Antibody side chains at the surface of a bacterial cupin

The target was a cupin from Bacteroidota, possibly one domain of a larger protein. Its site combined loops and strands, with a run of charged residues beside a hydrophobic patch.

Target sequence: MLIFDSERCDRTLFTGNAYNTGLVDADSVFTTAVGNVYFEPGARSNWHSHPAGQILIITDGVGYHQIEGRPVEIIKKGDVIKCPPNVRHWHGASADVGLQQLYIVPNTEKGIVNWNEAVTDKLYKSVQ

Starting antibody Fv: VH: QITLKESGPTLVKPTQTLTLTCTFSGFSISTGSRRSSWIRQPPGKALEWLASIFELNWKVYNPSLKSRLTVTKDTSKNQVVLTMTNMDPVDTATYYCARAGTGGFAYWGQGTLVTVSS VL: DIQMTQSPSSLSTSVGDRVTITCRASQDVDRFLAWYQQKPGKAPKLLIYDITTLESGVASRFSGSGSGTDFTFTISSLQPEDVATYFCQQSSNKTVTFGQGTKLEIK

Co-folded model of the target and the binder:
């Protein structure tokens, strides 16, 4: 379900096939990064954090989102998720249905993203 | 067809700052999410990774050189730029830009030899 | 910091021989292990990524194996055009480390 011309995401930052398209590059005038990610079924990001937080807008499909220390949440078309600054989280598609999402990173002068370790198969499969 | 080309000075004096530019053709770096990297090779020696830039301008630097390195993107010119401060004769090397493919670095520029001497 | 140690540092053998080069990581690198060929005056050429996967257009005589910290690169039957230096490379912790290289020559 690719909506934009895109490239498969770097394998050291994502598990499975995910496809990113940058839509807005942050600069000194527009201090916001915007893009789109499509996750194939089973694909997900590594754990990561955003110094200024992140907004996810789910445009299609079904997936998972987890803030470290909290239960995994099911996310689906129409959901809007706000991830607080400097909190580790991950997100991706469900095992059977892909996930389409827009991401918005505000206040990019504070930093955009810090990538951490992969989400293990064990953790991913523990989602009910 | 994706191609990469390094450009910049070939001779730099000690203590000067080196700026190298990698220009991409056949691909827009504003839409890509795979890492682009700078890697150098002193004559007759092993490859040494310097820096990478990922999606969302996430940057990772060789820890031993981090204080001297800055990597940036210029999406309007389809370029990735490396700045390395306080050059020394030991920094004489061929400097490559490279980009990840499905795995590993599948795309390399031809390299540019930078000589650091007084 | 992940260190990559290759052995041997150089190797001289005959056309048709099996060539084996090893690479050891100072810690587990998961699947993020690649092998490159480099000829004098040229940029490195990616041969294998994810330990075992051949890059498109690479001859089937090249192969990779191993897991965790111990990896092997093999040329099943050495050809004259395989004279080059070979490097392993890891990227598991987002930093990149290359092995010191193995110079391969024909007797």
């Amino acid at each position: 379900m690719l909506i934009f011309d895109s490239e498969r995401c770097d394998r050291t930052l994502f598990t499975g096939n995910a496809y990113n398209t940058g839509l807005v590059d942050a600069d000194s005038v527009f201090t916001t990064a915007v893009g789109n990610v499509y996750f194939e079924p089973g694909a997900r990001s590594n754990w990561h954090s955003h110094p200024a937080g992140q907004i996810l807008i789910i445009t299609d499909g079904v997936g998972y989102h987890q803030i470290e220390g909290r239960p995994v949440e099911i996310i689906k078309k129409g959901d809007v998720i706000k991830c607080p600054p400097n909190v580790r989280h991950w997100h991706g598609a469900s095992a059977d249905v892909g996930l389409q999402q827009l991401y918005i990173v505000p206040n990019t002068e504070k930093g955009i993203v810090n990538w951490n370790e992969a989400v293990t198969d064990k953790l991913y499969k523990s989602v009910q | 067809q994706i191609t990469l080309k390094e450009s910049g000075p070939t001779l730099v004096k000690p203590t000067q700052t080196l700026t190298l530019t990698c220009t991409f053709s056949g691909f827009s770096i504003s839409t890509g999410s795979r890492r682009s990297s700078w890697i150098r090779q002193p004559p007759g020696k092993a490859l040494e990774w310097l820096a990478s830039i990922f999606e969302l301008n996430w940057k990772v630097y060789n820890p031993s050189l981090k204080s001297r390195l800055t990597v940036t993107k210029d999406t309007s010119k389809n370029q990735v730029v490396l700045t390395m401060t306080n050059m020394d004769p030991v920094d004489t090397a061929t400097y490559y830009c490279a980009r990840a493919g499905t795995g590993g670095f599948a795309y390399w520029g031809q390299g540019t030899l930078v000589t650091v001497s007084s | 910091d992940i260190q990559m140690t290759q052995s041997p540092s150089s190797l001289s053998t005959s056309v048709g021989d099996r060539v084996t080069i090893t690479c050891r990581a100072s810690q587990d690198v998961d699947r993020f292990l690649a092998w490159y060929q480099q000829k004098p005056g040229k940029a490195p050429k990616l041969l294998i990524y994810d330990i075992t996967t051949l890059e498109s257009g690479v001859a089937s005589r090249f192969s990779g194996s191993g897991s965790g910290t111990d990896f092997t690169f093999t040329i099943s039957s050495l050809q004259p055009e395989d004279v080059a230096t070979y490097f392993c490379q890891q990227s598991s912790n987002k930093t990149v480390t290359f092995g010191q290289g193995t110079k391969l020559e024909i007797k």

All structures and binding outcomes were computed, and none was backed by experiment. Numbering is sequential along each chain; antibody residues carry VH or VL, and unprefixed residues belong to the target. Each mutant was compared with the parent, the best design up to that point, which stayed in place unless bettered.

VL D50Q replaced an aspartate that formed a salt bridge with R11. Checked in silico, it looked like a much poorer binder. No reliable pose emerged, but a neutral amide presumably could not stand in for the charge that paired with the arginine.

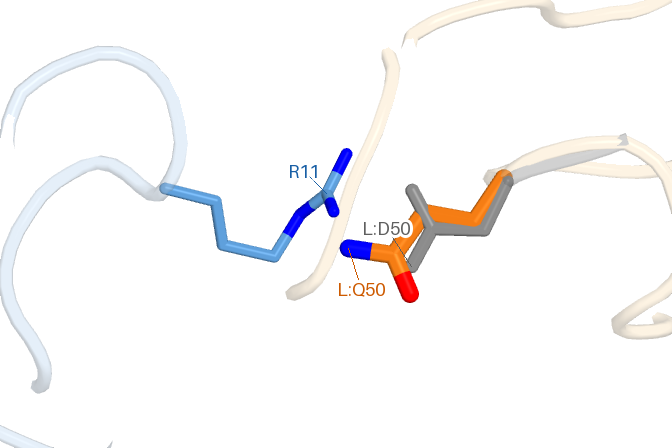
VL D50Q overlaid on the parent's pose near R11, with the old side chain gray, the new one orange and target residues blue. These views use one predicted model apiece and draw its polar contacts as dashes; only those that persist from model to model count as bonds in the text.

VH S30D changed a serine that only grazed G22 and D25. The predicted binding outlook was strongly negative. The complex could not be modelled with confidence, though repulsion between the new carboxylate and D25 was a plausible cause.

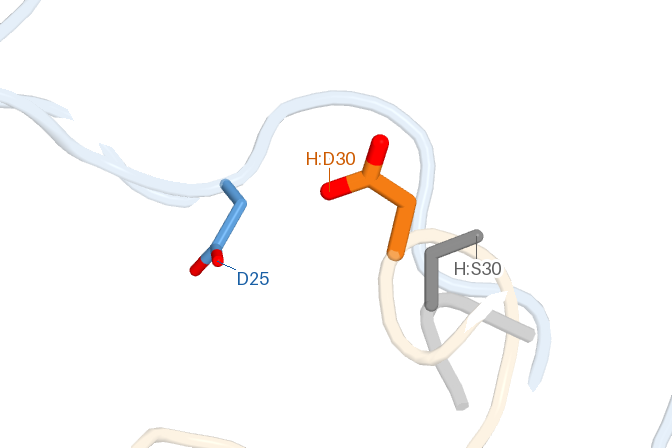
VH S30D beside target D25.

VH R35L + VL S91Y altered an arginine whose backbone hydrogen-bonded to D10 and a serine in slight contact with T12. The expected effect on affinity was severely detrimental. With no dependable pose and two simultaneous changes, the loss could not be assigned to either.

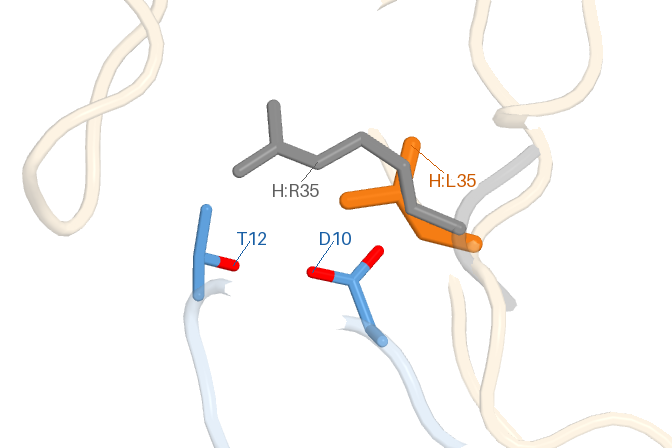
VH R35L overlaid on the parent's pose, with D10 and T12.

VL D50N exchanged the salt-bridge partner of R11 for an amide of nearly the same shape. This mutant was predicted to bind far less strongly than the parent. Its placement was uncertain, but the failure of both amides suggested that the negative charge itself mattered.

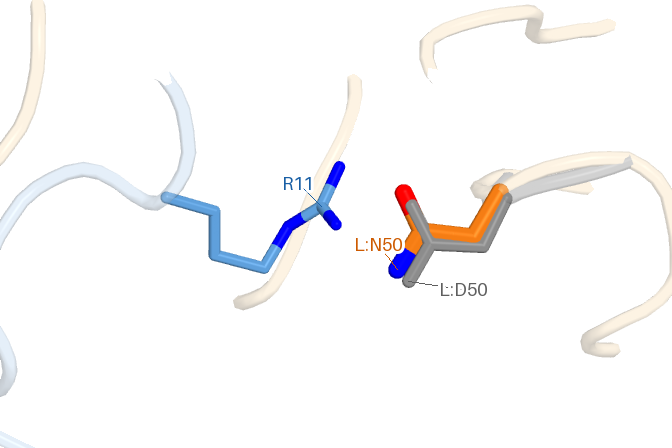
VL D50N overlaid on the parent's pose, with R11.

VH R35G removed the side chain from the residue whose backbone bonded to D10. In silico, it appeared to be a major downgrade, and no convincing complex resulted. Glycine retains the backbone groups, so the arginine may have steadied the loop or supplied useful charge near D10; leucine would also have lacked that charge.

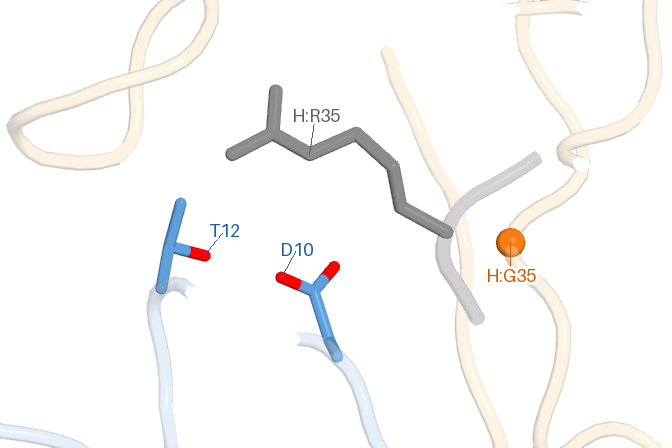
VH R35G with target D10 and T12.

VH R34S shortened an arginine that lay against E7, formed a salt bridge with it and hydrogen-bonded to the backbone of R8, close to that residue's positive charge. The computed outlook for binding was positive, and the mutant became the parent. The serine hydrogen-bonded to E7, while VH R35 gained a salt bridge with D10. Relief of repulsion from R8, together with the new pairing, probably outweighed the lost bridge.

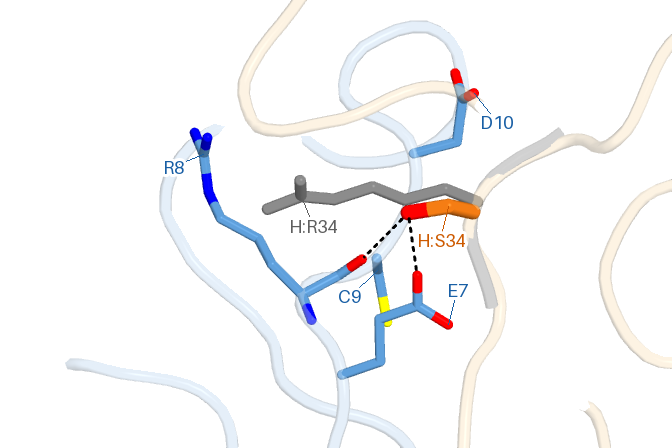
VH R34S with target E7, R8, C9 and D10.

VH S33T added a methyl group to a serine that rested against C9 and N20 and bonded to E7 through its backbone. The modelled effect on affinity was highly detrimental. Threonine kept the E7 and N20 contacts but lost C9, suggesting that a branched side chain fitted poorly here.

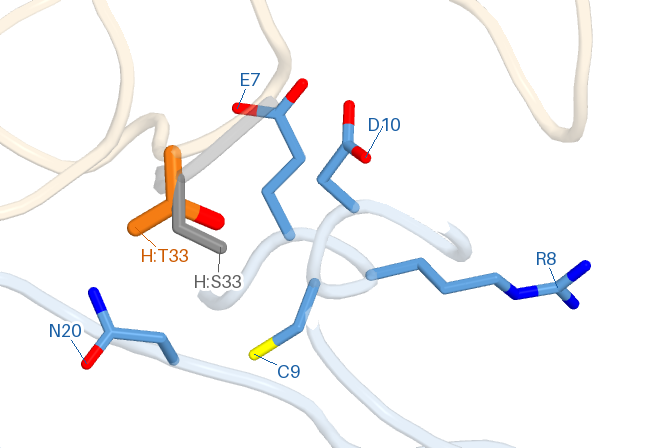
VH S33T with target E7 to D10 and N20.

VH S33Y + VH F54G enlarged that same serine and removed a ring lying against D10 and L13. The pair was predicted to bind much more weakly than the parent and gave no trustworthy pose. Crowding by tyrosine, loss of the phenylalanine's packing, or both could have been responsible.

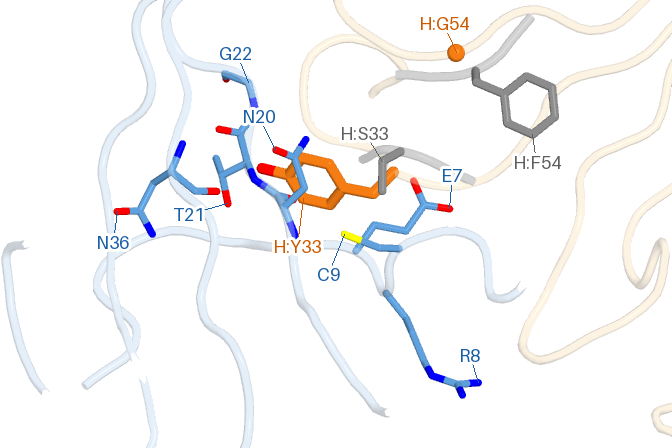
VH S33Y + VH F54G overlaid on the parent's pose, with E7 to C9 and N20 to G22.

VH T102D + VL K94F replaced a threonine that lightly touched R8 and R11, and a lysine that lay along T12 and L13 and hydrogen-bonded to the N116 backbone. Computationally, this looked like an upgrade, and both mutations were carried forward. The aspartate formed a salt bridge with R8 and a backbone hydrogen bond to R11, while the phenylalanine covered T12, L13, W115 and N116. Elsewhere, VH R35 gained a backbone bond to D10 and VH S33 lost its packing against N20. Both charge pairing and broader nonpolar contact plausibly helped, but their contributions were not separated.

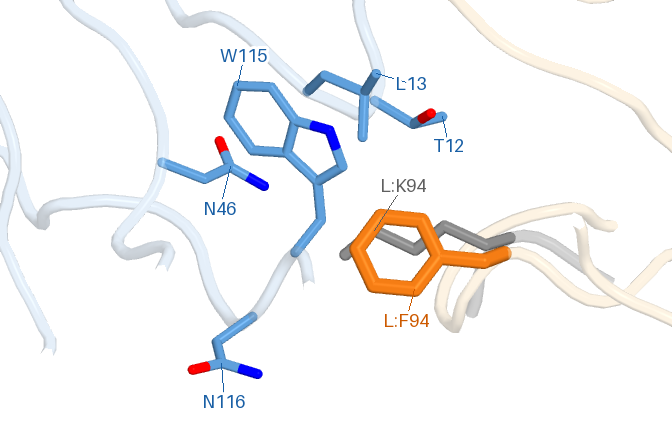
VL K94F with target T12, L13, N46, W115 and N116.

VH E55D + VH W58R changed a glutamate resting on F14 and a tryptophan contacting L13, V113 and W115. The binding forecast was strongly negative, with no well-defined pose. Putting a charge against the hydrophobic patch seemed a likely cost, although the shorter acid could also have contributed.

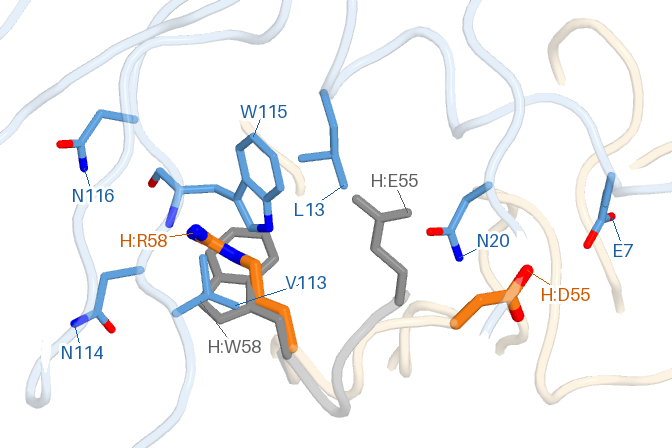
VH E55D + VH W58R overlaid on the parent's pose, with E7, L13, N20 and V113 to N116.

VH T31Q lengthened a residue that brushed E7, N20, T21 and G22. Essentially no effect on affinity was predicted, and the threonine was retained. Glutamine made similarly faint contacts, with D5 in place of E7, so the extra reach apparently found no firm partner.

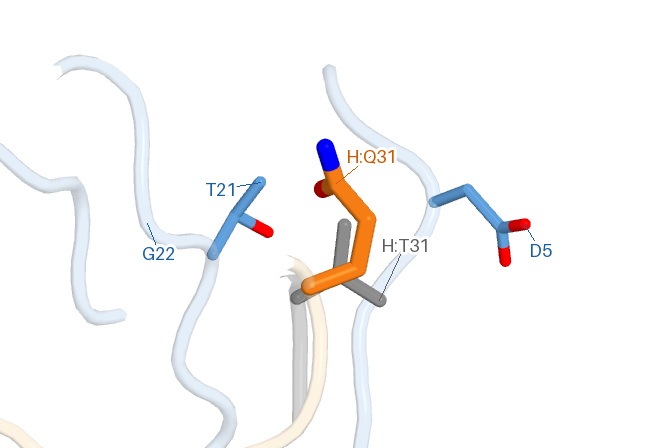
VH T31Q with target D5, T21 and G22.

VH W58L put a smaller hydrophobic residue where tryptophan met L13, V113 and W115. The mutant was expected to bind far less strongly than the parent. Leucine reached L13 and W115 but not V113, and VH R35 lost its backbone bond to D10. Hydrophobicity alone seemed insufficient without the breadth of the indole ring.

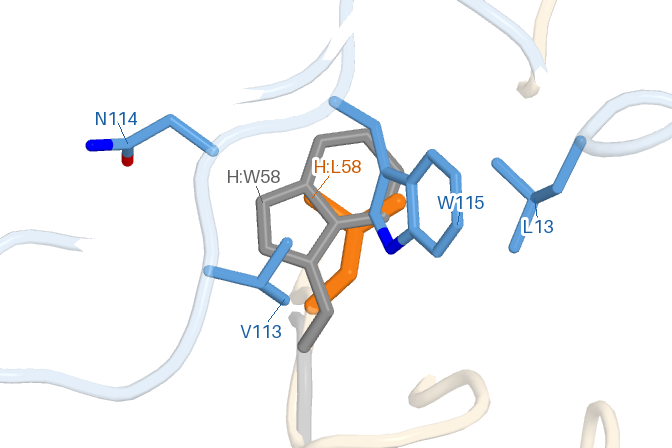
VH W58L with target L13, V113, N114 and W115.

VH F27Y added a hydroxyl to a ring that leaned on E7. Assessed in silico, it looked like a better binder and became the parent. Tyrosine kept the packing and added a hydrogen bond to E7, the probable source of the gain. VH T31 also acquired a backbone-to-backbone bond with G22 and VH S33 packed against N20 again, although VH R35 lost its backbone bond to D10.

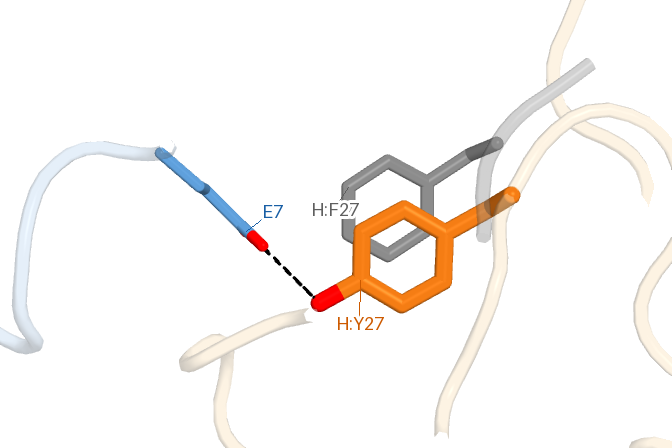
VH F27Y beside target E7.

VH S33K + VH R99N replaced a serine that contacted N20 and hydrogen-bonded with E7 and the R8 backbone, and an arginine salt-bridged to E7. The predicted outlook was sharply negative. Lysine still met E7 and N20, but asparagine made no lasting contact. The VH T31 bond to G22 disappeared, as did the links from VH R35 to D10 and T12. Lysine may have displaced CDR-H1, though this could not be separated from the loss of the E7 bridge.

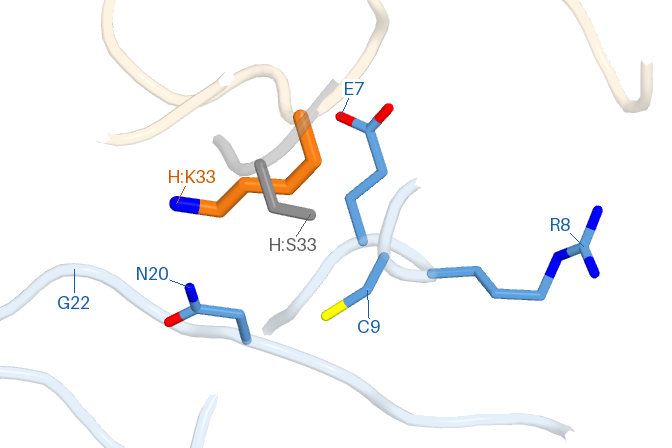
VH S33K with target E7, R8, C9, N20 and G22.

VH E55M substituted a glutamate that, in this parent, hydrogen-bonded to N20. The computed effect on affinity was beneficial, and the mutation was kept. Methionine settled against C9, L13, F14 and N20, largely nonpolar surroundings that probably suited it better than a carboxylate. VH S33 gained packing against E7 and hydrogen bonds to the side chain and backbone of N20, while VL R31 lost a bond to the R11 backbone.

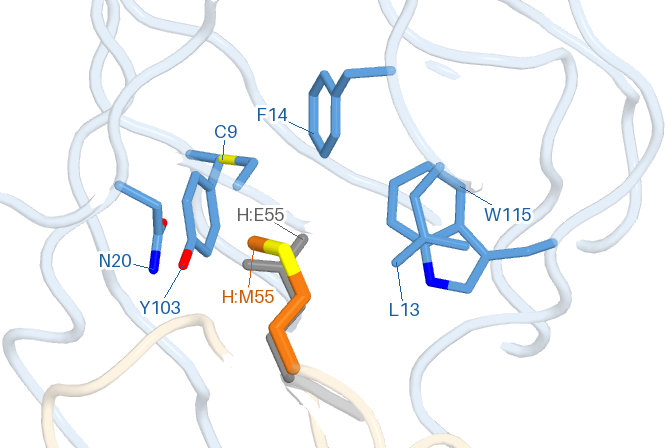
VH E55M with target C9, L13, F14, N20, Y103 and W115.

VH S33E + VL F94N altered the serine now bonded to E7 and N20, and the ring spanning T12, L13, W115 and N116. Predicted binding was far weaker than the parent's. Glutamate merely skimmed E7, and asparagine offered only a hydrogen bond to T12. Although VH M55 reached W115, VH T31 lost its bond to G22 and VH R35 its links to D10 and T12. A larger, acidic residue near E7 and the missing aromatic surface were both plausible causes.

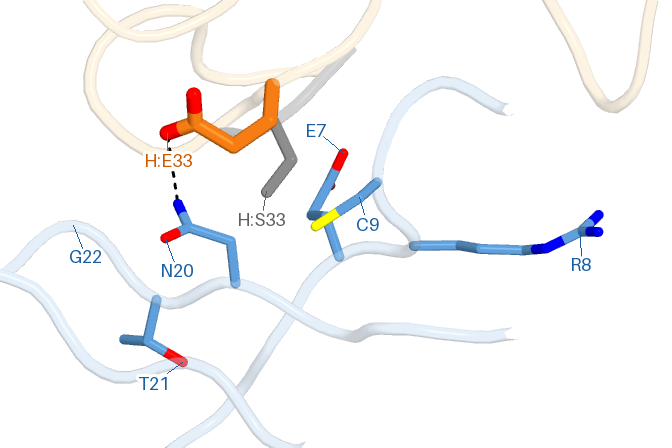
VH S33E with target E7 to C9 and N20 to G22.

VL R31Y replaced an arginine lying near the like-charged R11. In silico, the exchange looked neutral, and it was not adopted. Tyrosine scarcely contacted R11, suggesting that the repulsion had cost little and the ring added little.

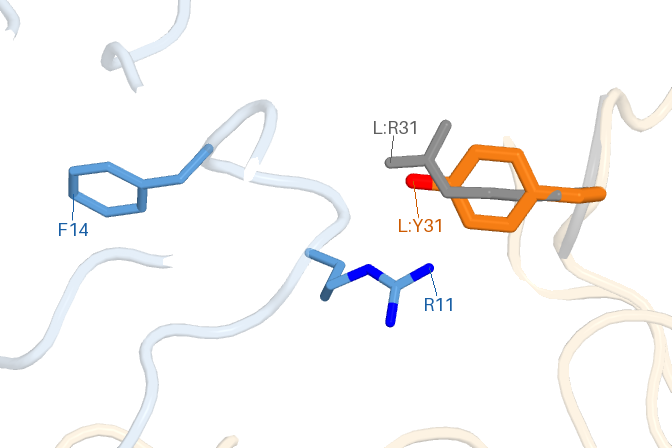
VL R31Y with target R11 and F14.

The best design overall carried VH F27Y + VH R34S + VH E55M + VH T102D + VL K94F. It ranked far above the start in predicted binding and had a confidently modelled interface.

Final sequence: VH: QITLKESGPTLVKPTQTLTLTCTFSGYSISTGSSRSSWIRQPPGKALEWLASIFMLNWKVYNPSLKSRLTVTKDTSKNQVVLTMTNMDPVDTATYYCARAGDGGFAYWGQGTLVTVSS VL: DIQMTQSPSSLSTSVGDRVTITCRASQDVDRFLAWYQQKPGKAPKLLIYDITTLESGVASRFSGSGSGTDFTFTISSLQPEDVATYFCQQSSNFTVTFGQGTKLEIK

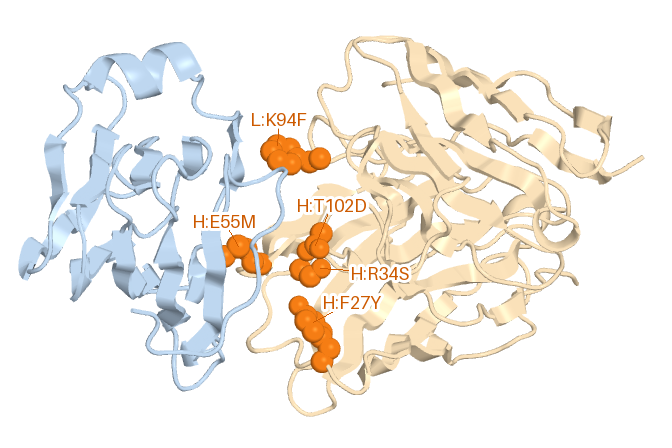
The whole final complex, with the target pale blue, the antibody pale orange and side chains differing from the start as orange spheres.

Along the target's charged loop, the predictions favored complementary partners: VH R99 and the hydroxyl-bearing VH Y27 at E7, VH R35 at D10, and acids at VL 50 for R11 and VH 102 for R8. Around L13, F14, V113 and W115, they favored ample nonpolar side chains, namely VH M55, VH W58 and VL F94, alongside the packing of VH F54 and VH L56. The benefit of VH D102 and VL F94 was seen only jointly, and VH R99 and VH F54 were never changed alone.

In CDR-H1, small polar residues were preferred, with serine at VH 33 and VH 34. The predictions argued against enlarging VH S33, placing arginine at VH 34 beside R8, putting an acid at VH 30 near D25, stripping the side chain from VH R35, neutralizing VL D50 or shrinking VH W58.